# Reading a minibinder interface on a DUF35 protein

The target is a bacterial DUF35 domain-containing protein, and the sequence shown may be just one domain of it.

Target sequence: MGFEKFGRRSFMAATKVAPFVDFLAEGKIKGTVCKECGAKSFPPRADCVACFSKDVDWFDMPTQGTLVTFSTLQYAPFGFEADTPYTLGLVDFGQDGLKLFARFAADVNVDGLKVGMPVSVRTLEYDDGQLSYEIVAA

The binder is an 86-residue miniprotein.

Starting sequence: GYYMKTVKTDDETIVSLYDEDGEILLALNFADPKYSKKEARRLLKEMIKAMEINFGPNGTIITVTYKNKKGEEVTRTYDLKASIED

Folding the sequences together gives this model.
Amino acid sequence: MGFEKFGRRSFMAATKVAPFVDFLAEGKIKGTVCKECGAKSFPPRADCVACFSKDVDWFDMPTQGTLVTFSTLQYAPFGFEADTPYTLGLVDFGQDGLKLFARFAADVNVDGLKVGMPVSVRTLEYDDGQLSYEIVAA
Amino acid sequence: GYYMKTVKTDDETIVSLYDEDGEILLALNFADPKYSKKEARRLLKEMIKAMEINFGPNGTIITVTYKNKKGEEVTRTYDLKASIED
Repeated sequence: MGFEKFGRRSFMAATKVAPFVDFLAEGKIKGTVCKECGAKSFPPRADCVACFSKDVDWFDMPTQGTLVTFSTLQYAPFGFEADTPYTLGLVDFGQDGLKLFARFAADVNVDGLKVGMPVSVRTLEYDDGQLSYEIVAA
Repeated sequence: GYYMKTVKTDDETIVSLYDEDGEILLALNFADPKYSKKEARRLLKEMIKAMEINFGPNGTIITVTYKNKKGEEVTRTYDLKASIED
């Protein structure tokens, strides 16, 4: 399974990090860690950003973190007008510099969001079988 | 083209994306003065990438309607991905 099953609409080719989507199907959100220097990355990468090694391995992302910032967008691409407004958030997991941007789940009341609040991330399967991840209330 | 501006106060770091005419297209308020200008810019770029993840290859194309300086309603289309390409 490659990245063609990732997101609302995807055309990404298979890559060394394509197992990320297989992990999403298993209910797991994984990042990559450099086996040479230990640097961790999310989203996953085929190479290390610090030392440029191609020897990377997978690790389980933390699922609980703190909402660093969020933005509610009034715009959507052509064909997704019914998805507006939507809210993107940045989650800080408090370790290894790991952060994640994702959309808030549709059932989250965005009027109550505050910077600094606890949040969780989880895997997401859309009705058409596409896979992603999303932010929920803690 | 596009430009980014970071404003820091005692309590906040705010990074905003502007078009060439000064219209604000996106903004992030971290509510934390500790973010450097470099980190804030990087994170705004990551937000733009997250729009593509959520909506696919055209997910960074937005249409904004606003009132220009003459009081006329105008509609412009922006590809926010262009703001992060080097």

The site is a largely hydrophobic stretch of the target's β-strands, including V68 to L73, Y86 to L90 and K99 to R103. It is bordered by a loop carrying Y75, P77 and F80, and by F11 and P43. The binder faces it with its first helix and its third and fourth strands.

Every structure here is a model, and every gain, loss or lack of change is calculated, not measured. Each variant is compared with the parent sequence, meaning the best design up to that point.

## A31G/N54G

With A31G/N54G, computed binding goes down sharply. In the parent, binder A31 rests against target V115 from a loop, while N54, in the helix, only grazes target R8, R103 and Y126. The variant cannot be placed reliably on the target. Glycine removes the side chain and tends to loosen helices, so either substitution could be responsible.

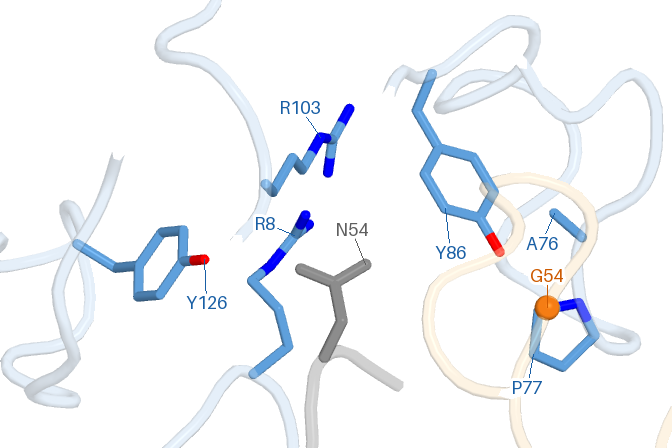
N54G, overlaid on the parent's pose near target R8, Y86, R103 and Y126, with the old side chain in gray, the new residue in orange and target residues in blue. Only one of the repeated predictions is pictured each time, with dashes for its possible hydrogen bonds; some don't hold up in repeat predictions, and the text doesn't count them.

## I62V

Predicted affinity rises with I62V. On the binder's fourth strand, isoleucine touches target Y75, whereas valine touches both Y75 and A76. Binder L25 also gains a backbone hydrogen bond to target Y75. Valine keeps the branched shape that suits a strand, and being one carbon smaller may let the binder settle closer to this loop. The variant becomes the parent sequence.

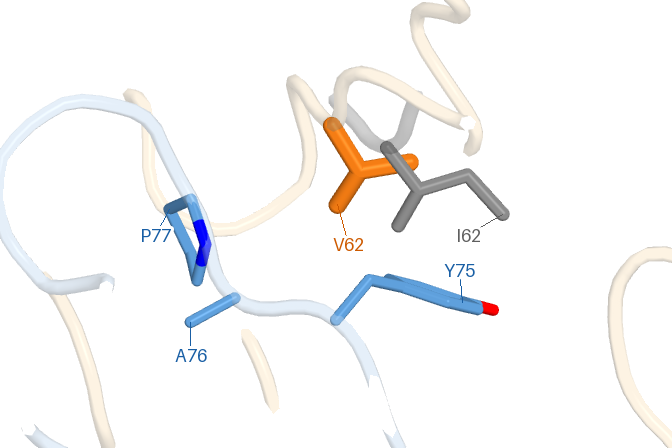
I62V beside target Y75, A76 and P77.

## A27G/F30L/N54D

A27G/F30L/N54D greatly reduces predicted binding, and no dependable complex emerges. In the parent, binder A27 on the third strand makes a backbone hydrogen bond to target S71, and F30 in the following loop covers target V68 and T69. Glycine may loosen that strand, and leucine offers less surface than phenylalanine. Aspartate at 54 could in principle pair with target R8 or R103, but it is a poor helix former. These effects cannot be separated.

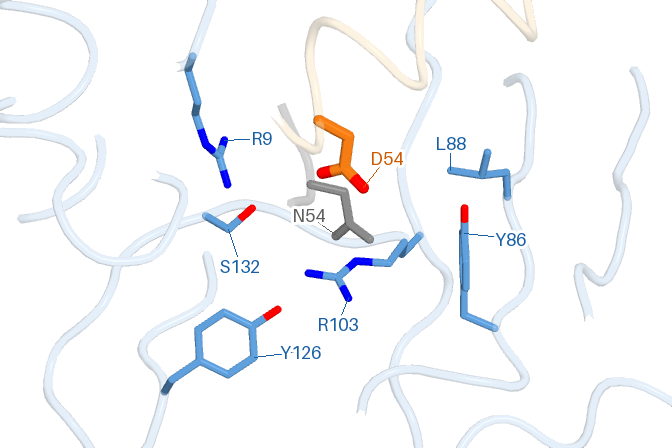
N54D among target R9, Y86, R103 and Y126.

## T13I

Computed binding goes down with T13I. This position on the binder's second strand has no consistent contact with the target as either residue, so the contacts do not explain the loss.

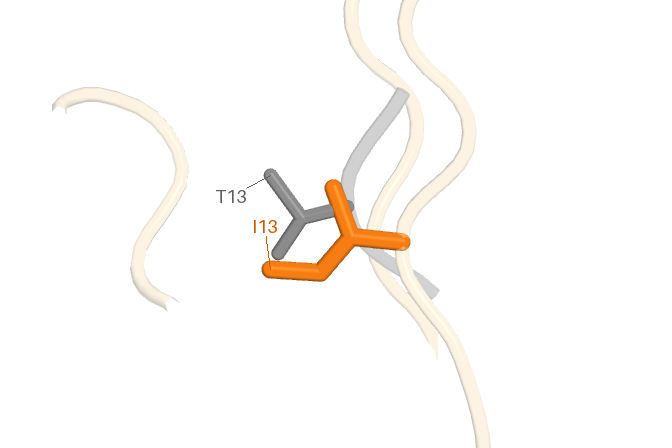
T13I, with no target residue near enough to be drawn.

## M47F/M51Q/V64T

For M47F/M51Q/V64T, predicted affinity falls steeply, leaving the binder's position uncertain. In the parent, M47 reaches from the helix to target S71, L73, L88 and F101. Binder M51 brushes target L73, Y75, Y86 and L88, and V64 on the fourth strand lies against target Y75. A rigid ring may not fit where flexible methionine does, and the other substitutions bring polar groups to a greasy surface.

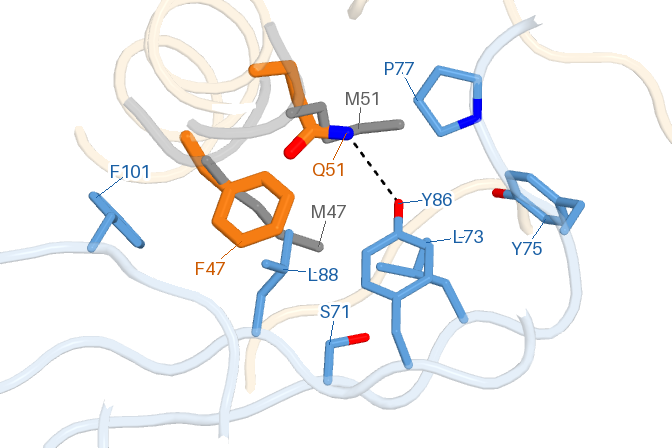
M47F and M51Q facing target L73, Y75, Y86, L88 and F101.

## L28H/L43I

Predicted binding is much reduced by L28H/L43I, again without a trustworthy model of the complex. The parent's L28 meets target T69 from the third strand, and its L43 meets target L90 from the helix. Histidine is more polar than leucine, while isoleucine branches closer to the backbone and suits a helix less well. Either might disturb the fit.

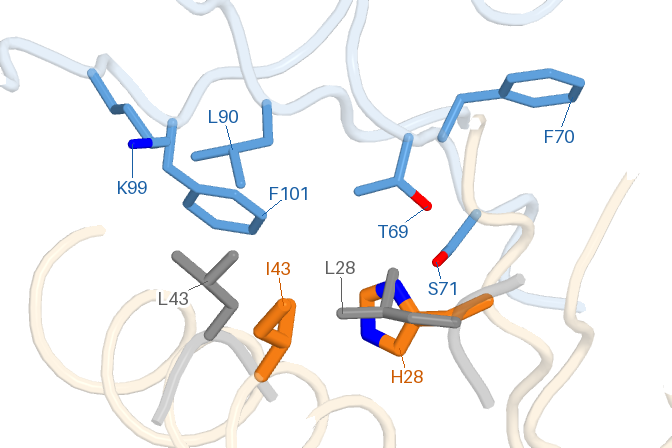
L28H and L43I near target T69, F70, L90 and K99.

## E46K/N54F

Computed binding goes up with E46K/N54F. Binder position 46, in the helix, touches target F101 as either glutamate or lysine. At 54, an asparagine that hardly engages the target gives way to a ring lying against target F101, A102 and Y133. Binder V62 also picks up target P77. Covering this nonpolar patch is a plausible source of the gain, though the charge reversal may contribute. Both substitutions are carried forward.

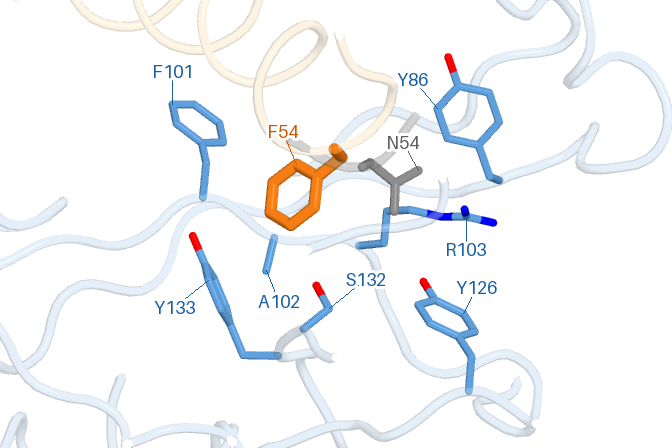
N54F next to target F101, A102, R103 and Y133.

## V15A/I53R

Predicted affinity falls with V15A/I53R. Binder position 15, on the second strand, has no lasting target contact before or after. In the helix, I53 touches target F6, while arginine touches target P43 instead. Binder Y35 gains target V68, and M47 loses target S71. A charged group may be unwelcome in this aromatic corner, or alanine may weaken the binder's own sheet. The parent is kept.

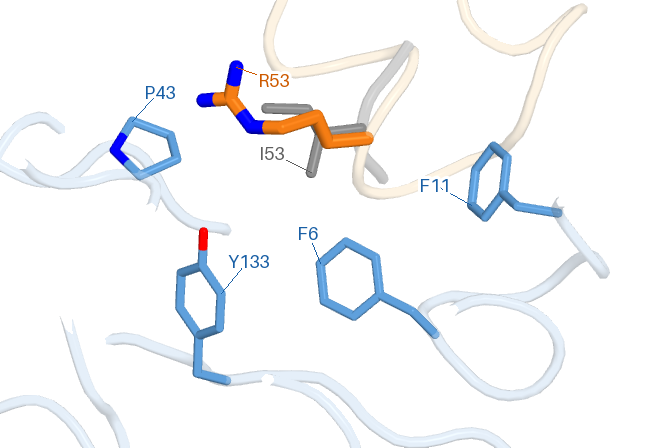
I53R with target F6, F11, P43 and Y133.

## I53L/F54L/T63R

I53L/F54L/T63R improves predicted binding. Leucine at binder position 53 trades target F6 for F11, P43 and Y133. Leucine at 54 keeps target A102 and Y133 but gives up F101, and binder M47 loses target S71. Position 63, on the fourth strand, only skims target Y75 and A76 as either residue.

Leucine favors helices, and the adjacent pair may fit around target Y133 particularly well, although no substitution is isolated here. All three enter the parent sequence.

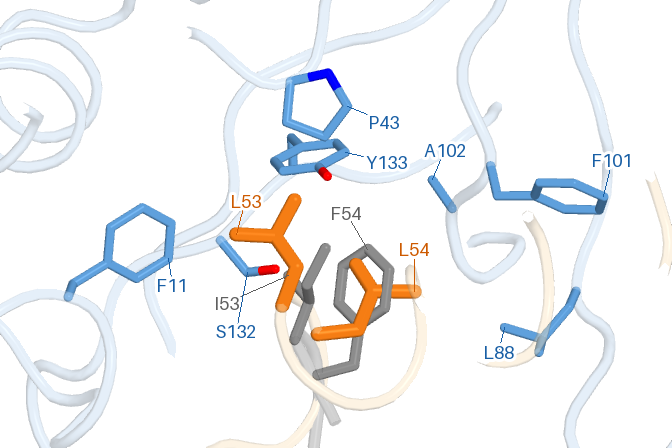
F54L and I53L near target F11, P43, A102 and Y133.

## L26M/K46E/M51H

With L26M/K46E/M51H, predicted affinity falls a long way. Binder position 26, on the third strand, still touches target L73, and 46 still touches target F101. Histidine at 51 forms a hydrogen bond to target Y86, where methionine lightly brushes target P77, Y86 and L88.

Elsewhere, binder N58 and I61 engage target F78, M47 regains target S71, and V62 loses target P77. Binder R42 also moves away from the like charge of target K99. Much of this sounds helpful, but the new contacts may reflect a shifted, less favorable fit.

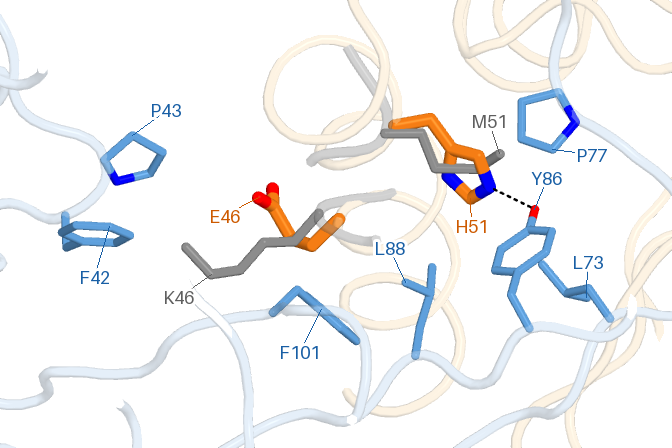
K46E and M51H with target L73, Y86, L88 and F101.

## A50V/M51H

Computed binding goes down heavily for A50V/M51H. Valine, like alanine, meets target F101 from the helix, and H51 again bonds to target Y86. Binder N58 and I61 engage target F78, R63 makes a backbone hydrogen bond with target A76, and R42 leaves target K99. However, binder L25 loses its bond to target Y75, and L53 loses target F11. The binder seems to gain along the loop at the expense of its existing grip.

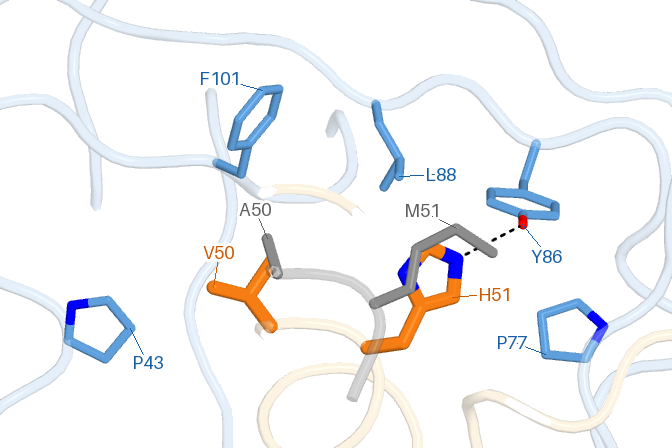
M51H and A50V facing target Y86, L88 and F101.

## L26E/L53I/V62I

Predicted binding is strongly reduced with L26E/L53I/V62I. Glutamate at binder position 26 stays against target L73 and adds a hydrogen bond to target S71, but placing a charge beside leucine is probably costly. The other substitutions restore starting residues: I53 keeps target P43 while losing F11 and Y133, and I62 loses target P77.

Binder I61 gains a backbone bond with target F78, but the third strand loses its L25 bond to target Y75 and its L28 contact with target T69. The result fits the earlier gains with L53 and V62, without showing which change matters most.

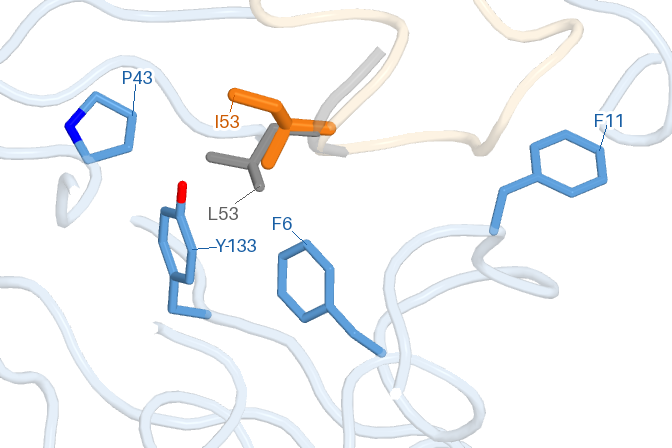
L53I near target F6, F11, P43 and Y133.

## M47F/F55V/V62D

M47F/F55V/V62D sends computed binding far down, and the binder finds no convincing placement. In the parent, binder M47 touches target L88 and F101, F55 nestles among target P77, F80, Y86 and R103, and V62 lines the target's Y75 to P77 segment. Valine likely leaves much of the space around 55 empty, aspartate puts a charge against a nonpolar loop, and phenylalanine may crowd position 47.

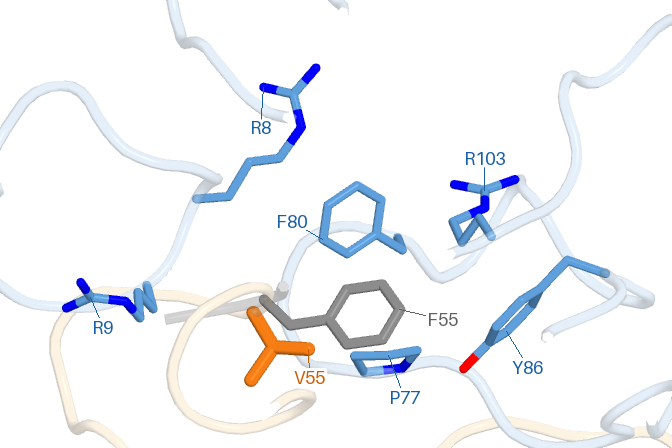
F55V among target P77, F80, Y86 and R103.

## L26M/M51H

Predicted affinity falls substantially with L26M/M51H. Binder M26 retains target L73, and H51 once more bonds to target Y86. Binder I61 bonds with target F78 and M47 regains target S71, but L25, A50 and L53 lose target Y75, F101 and F11, respectively.

Since K46 is retained here, the earlier large loss with this pair does not require K46E. Every variant with H51 fares poorly despite its hydrogen bond, which suggests that a polar ring suits this spot badly, though it is never tested alone.

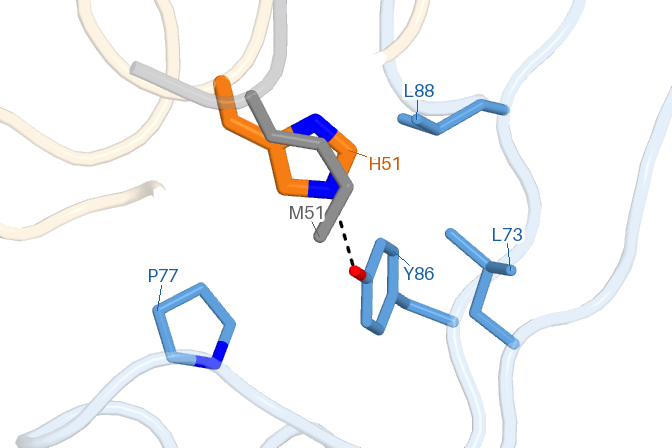
M51H beside target L73, P77, Y86 and L88.

## L25Y/F55R/N58D

For L25Y/F55R/N58D, predicted binding is severely reduced and the modelled complex is unreliable. In the parent, binder L25 bonds to target Y75 through its backbone, and N58, in a loop, just reaches target P77. Arginine at 55 would replace a well-fitted ring with a positive charge near target R103. That is a likely problem, but the bulkier tyrosine and the added aspartate could also matter.

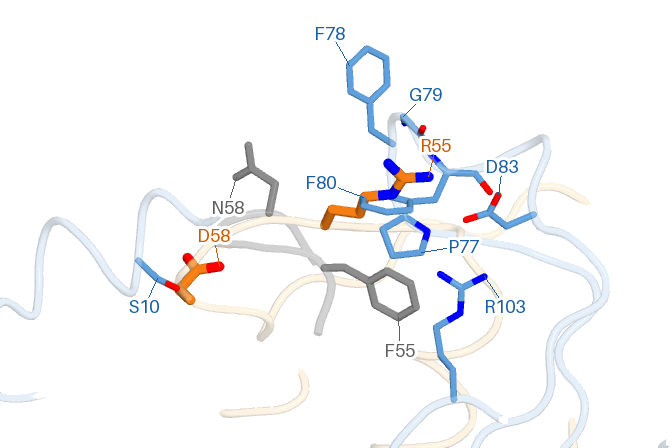
F55R and N58D, overlaid on the parent's pose near target P77, F78, F80 and R103.

## A50V

On its own, A50V lowers predicted affinity. The contact with target F101 persists, but binder L53 loses target F11, and R42 moves away from target K99. Valine is bulkier than alanine and less comfortable in a helix, so it may nudge the helix off its seat. The loss is milder than with A50V/M51H, pointing to an added cost from histidine.

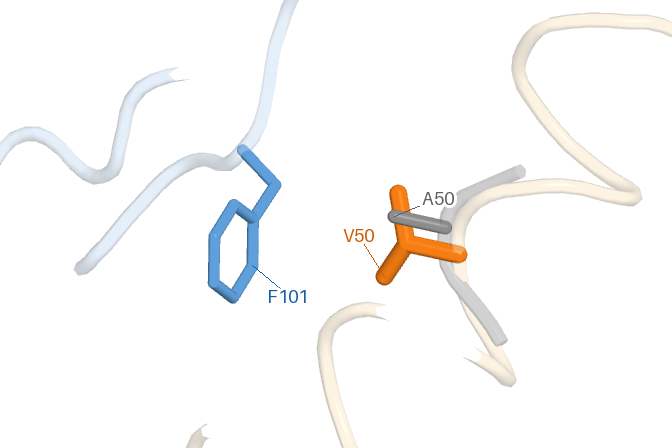
A50V against target F101.

## L26M/A50V

Computed binding goes down sharply with L26M/A50V. The substituted positions still touch target L73 and F101, respectively. The changes seen with A50V recur, and binder L54 also loses target A102. The drop exceeds that for A50V alone, suggesting that methionine fits position 26 less well than leucine, at least alongside V50.

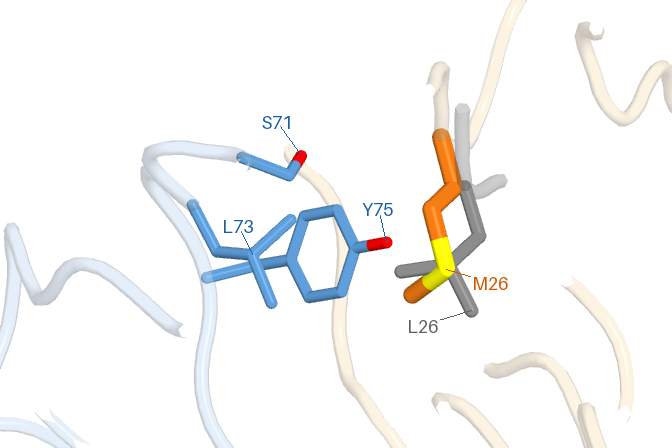
L26M near target S71, L73 and Y75.

## What this target wants from a binder

The best design is the parent sequence established by I53L/F54L/T63R. It differs from the start by E46K/I53L/N54L/I62V/T63R, and has a confidently modelled interface and much higher predicted affinity.

Final sequence: GYYMKTVKTDDETIVSLYDEDGEILLALNFADPKYSKKEARRLLKKMIKAMELLFGPNGTIVRVTYKNKKGEEVTRTYDLKASIED

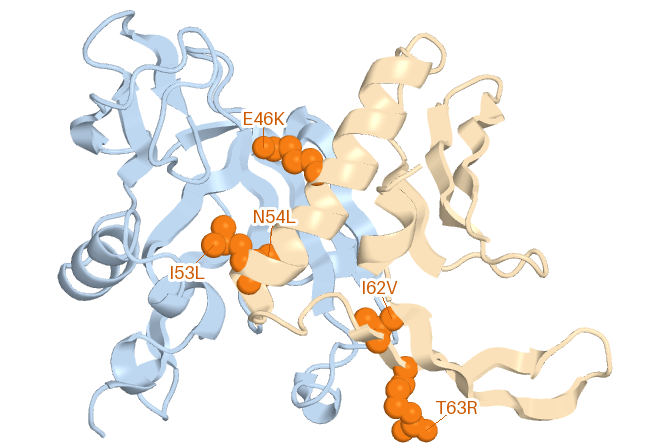
The final complex, with the target in pale blue, the binder in pale orange and side chains that differ from the start as orange spheres.

The predictions favor a binder strand anchored by backbone hydrogen bonds from L25, A27 and N29 to target Y75, S71 and T69. Nonpolar side chains accompany it: binder L26 on target L73, L28 and F30 around target T69 and V68, and A31 on target V115.

Along the binder's helix, they favor leucine at 43 against target L90, flexible methionines at 47 and 51 near target L88, and a small alanine at 50 against target F101. Leucines at 53 and 54 cover the patch around target Y133, and an aromatic ring at 55 sits among target P77, F80 and Y86. Compact valines at 62 and 64 suit the target's Y75 loop. Binder K46 and R63 arrive with improvements, but their own value is unresolved.

The models disfavor extra bulk at binder position 50 and, less certainly because the substitutions come in groups, glycine at the interface, a ring at 47, and polar or charged residues at the nonpolar positions. An added hydrogen bond is no guarantee of a gain: on this target, predicted binding is best served by nonpolar side chains of the right size and shape.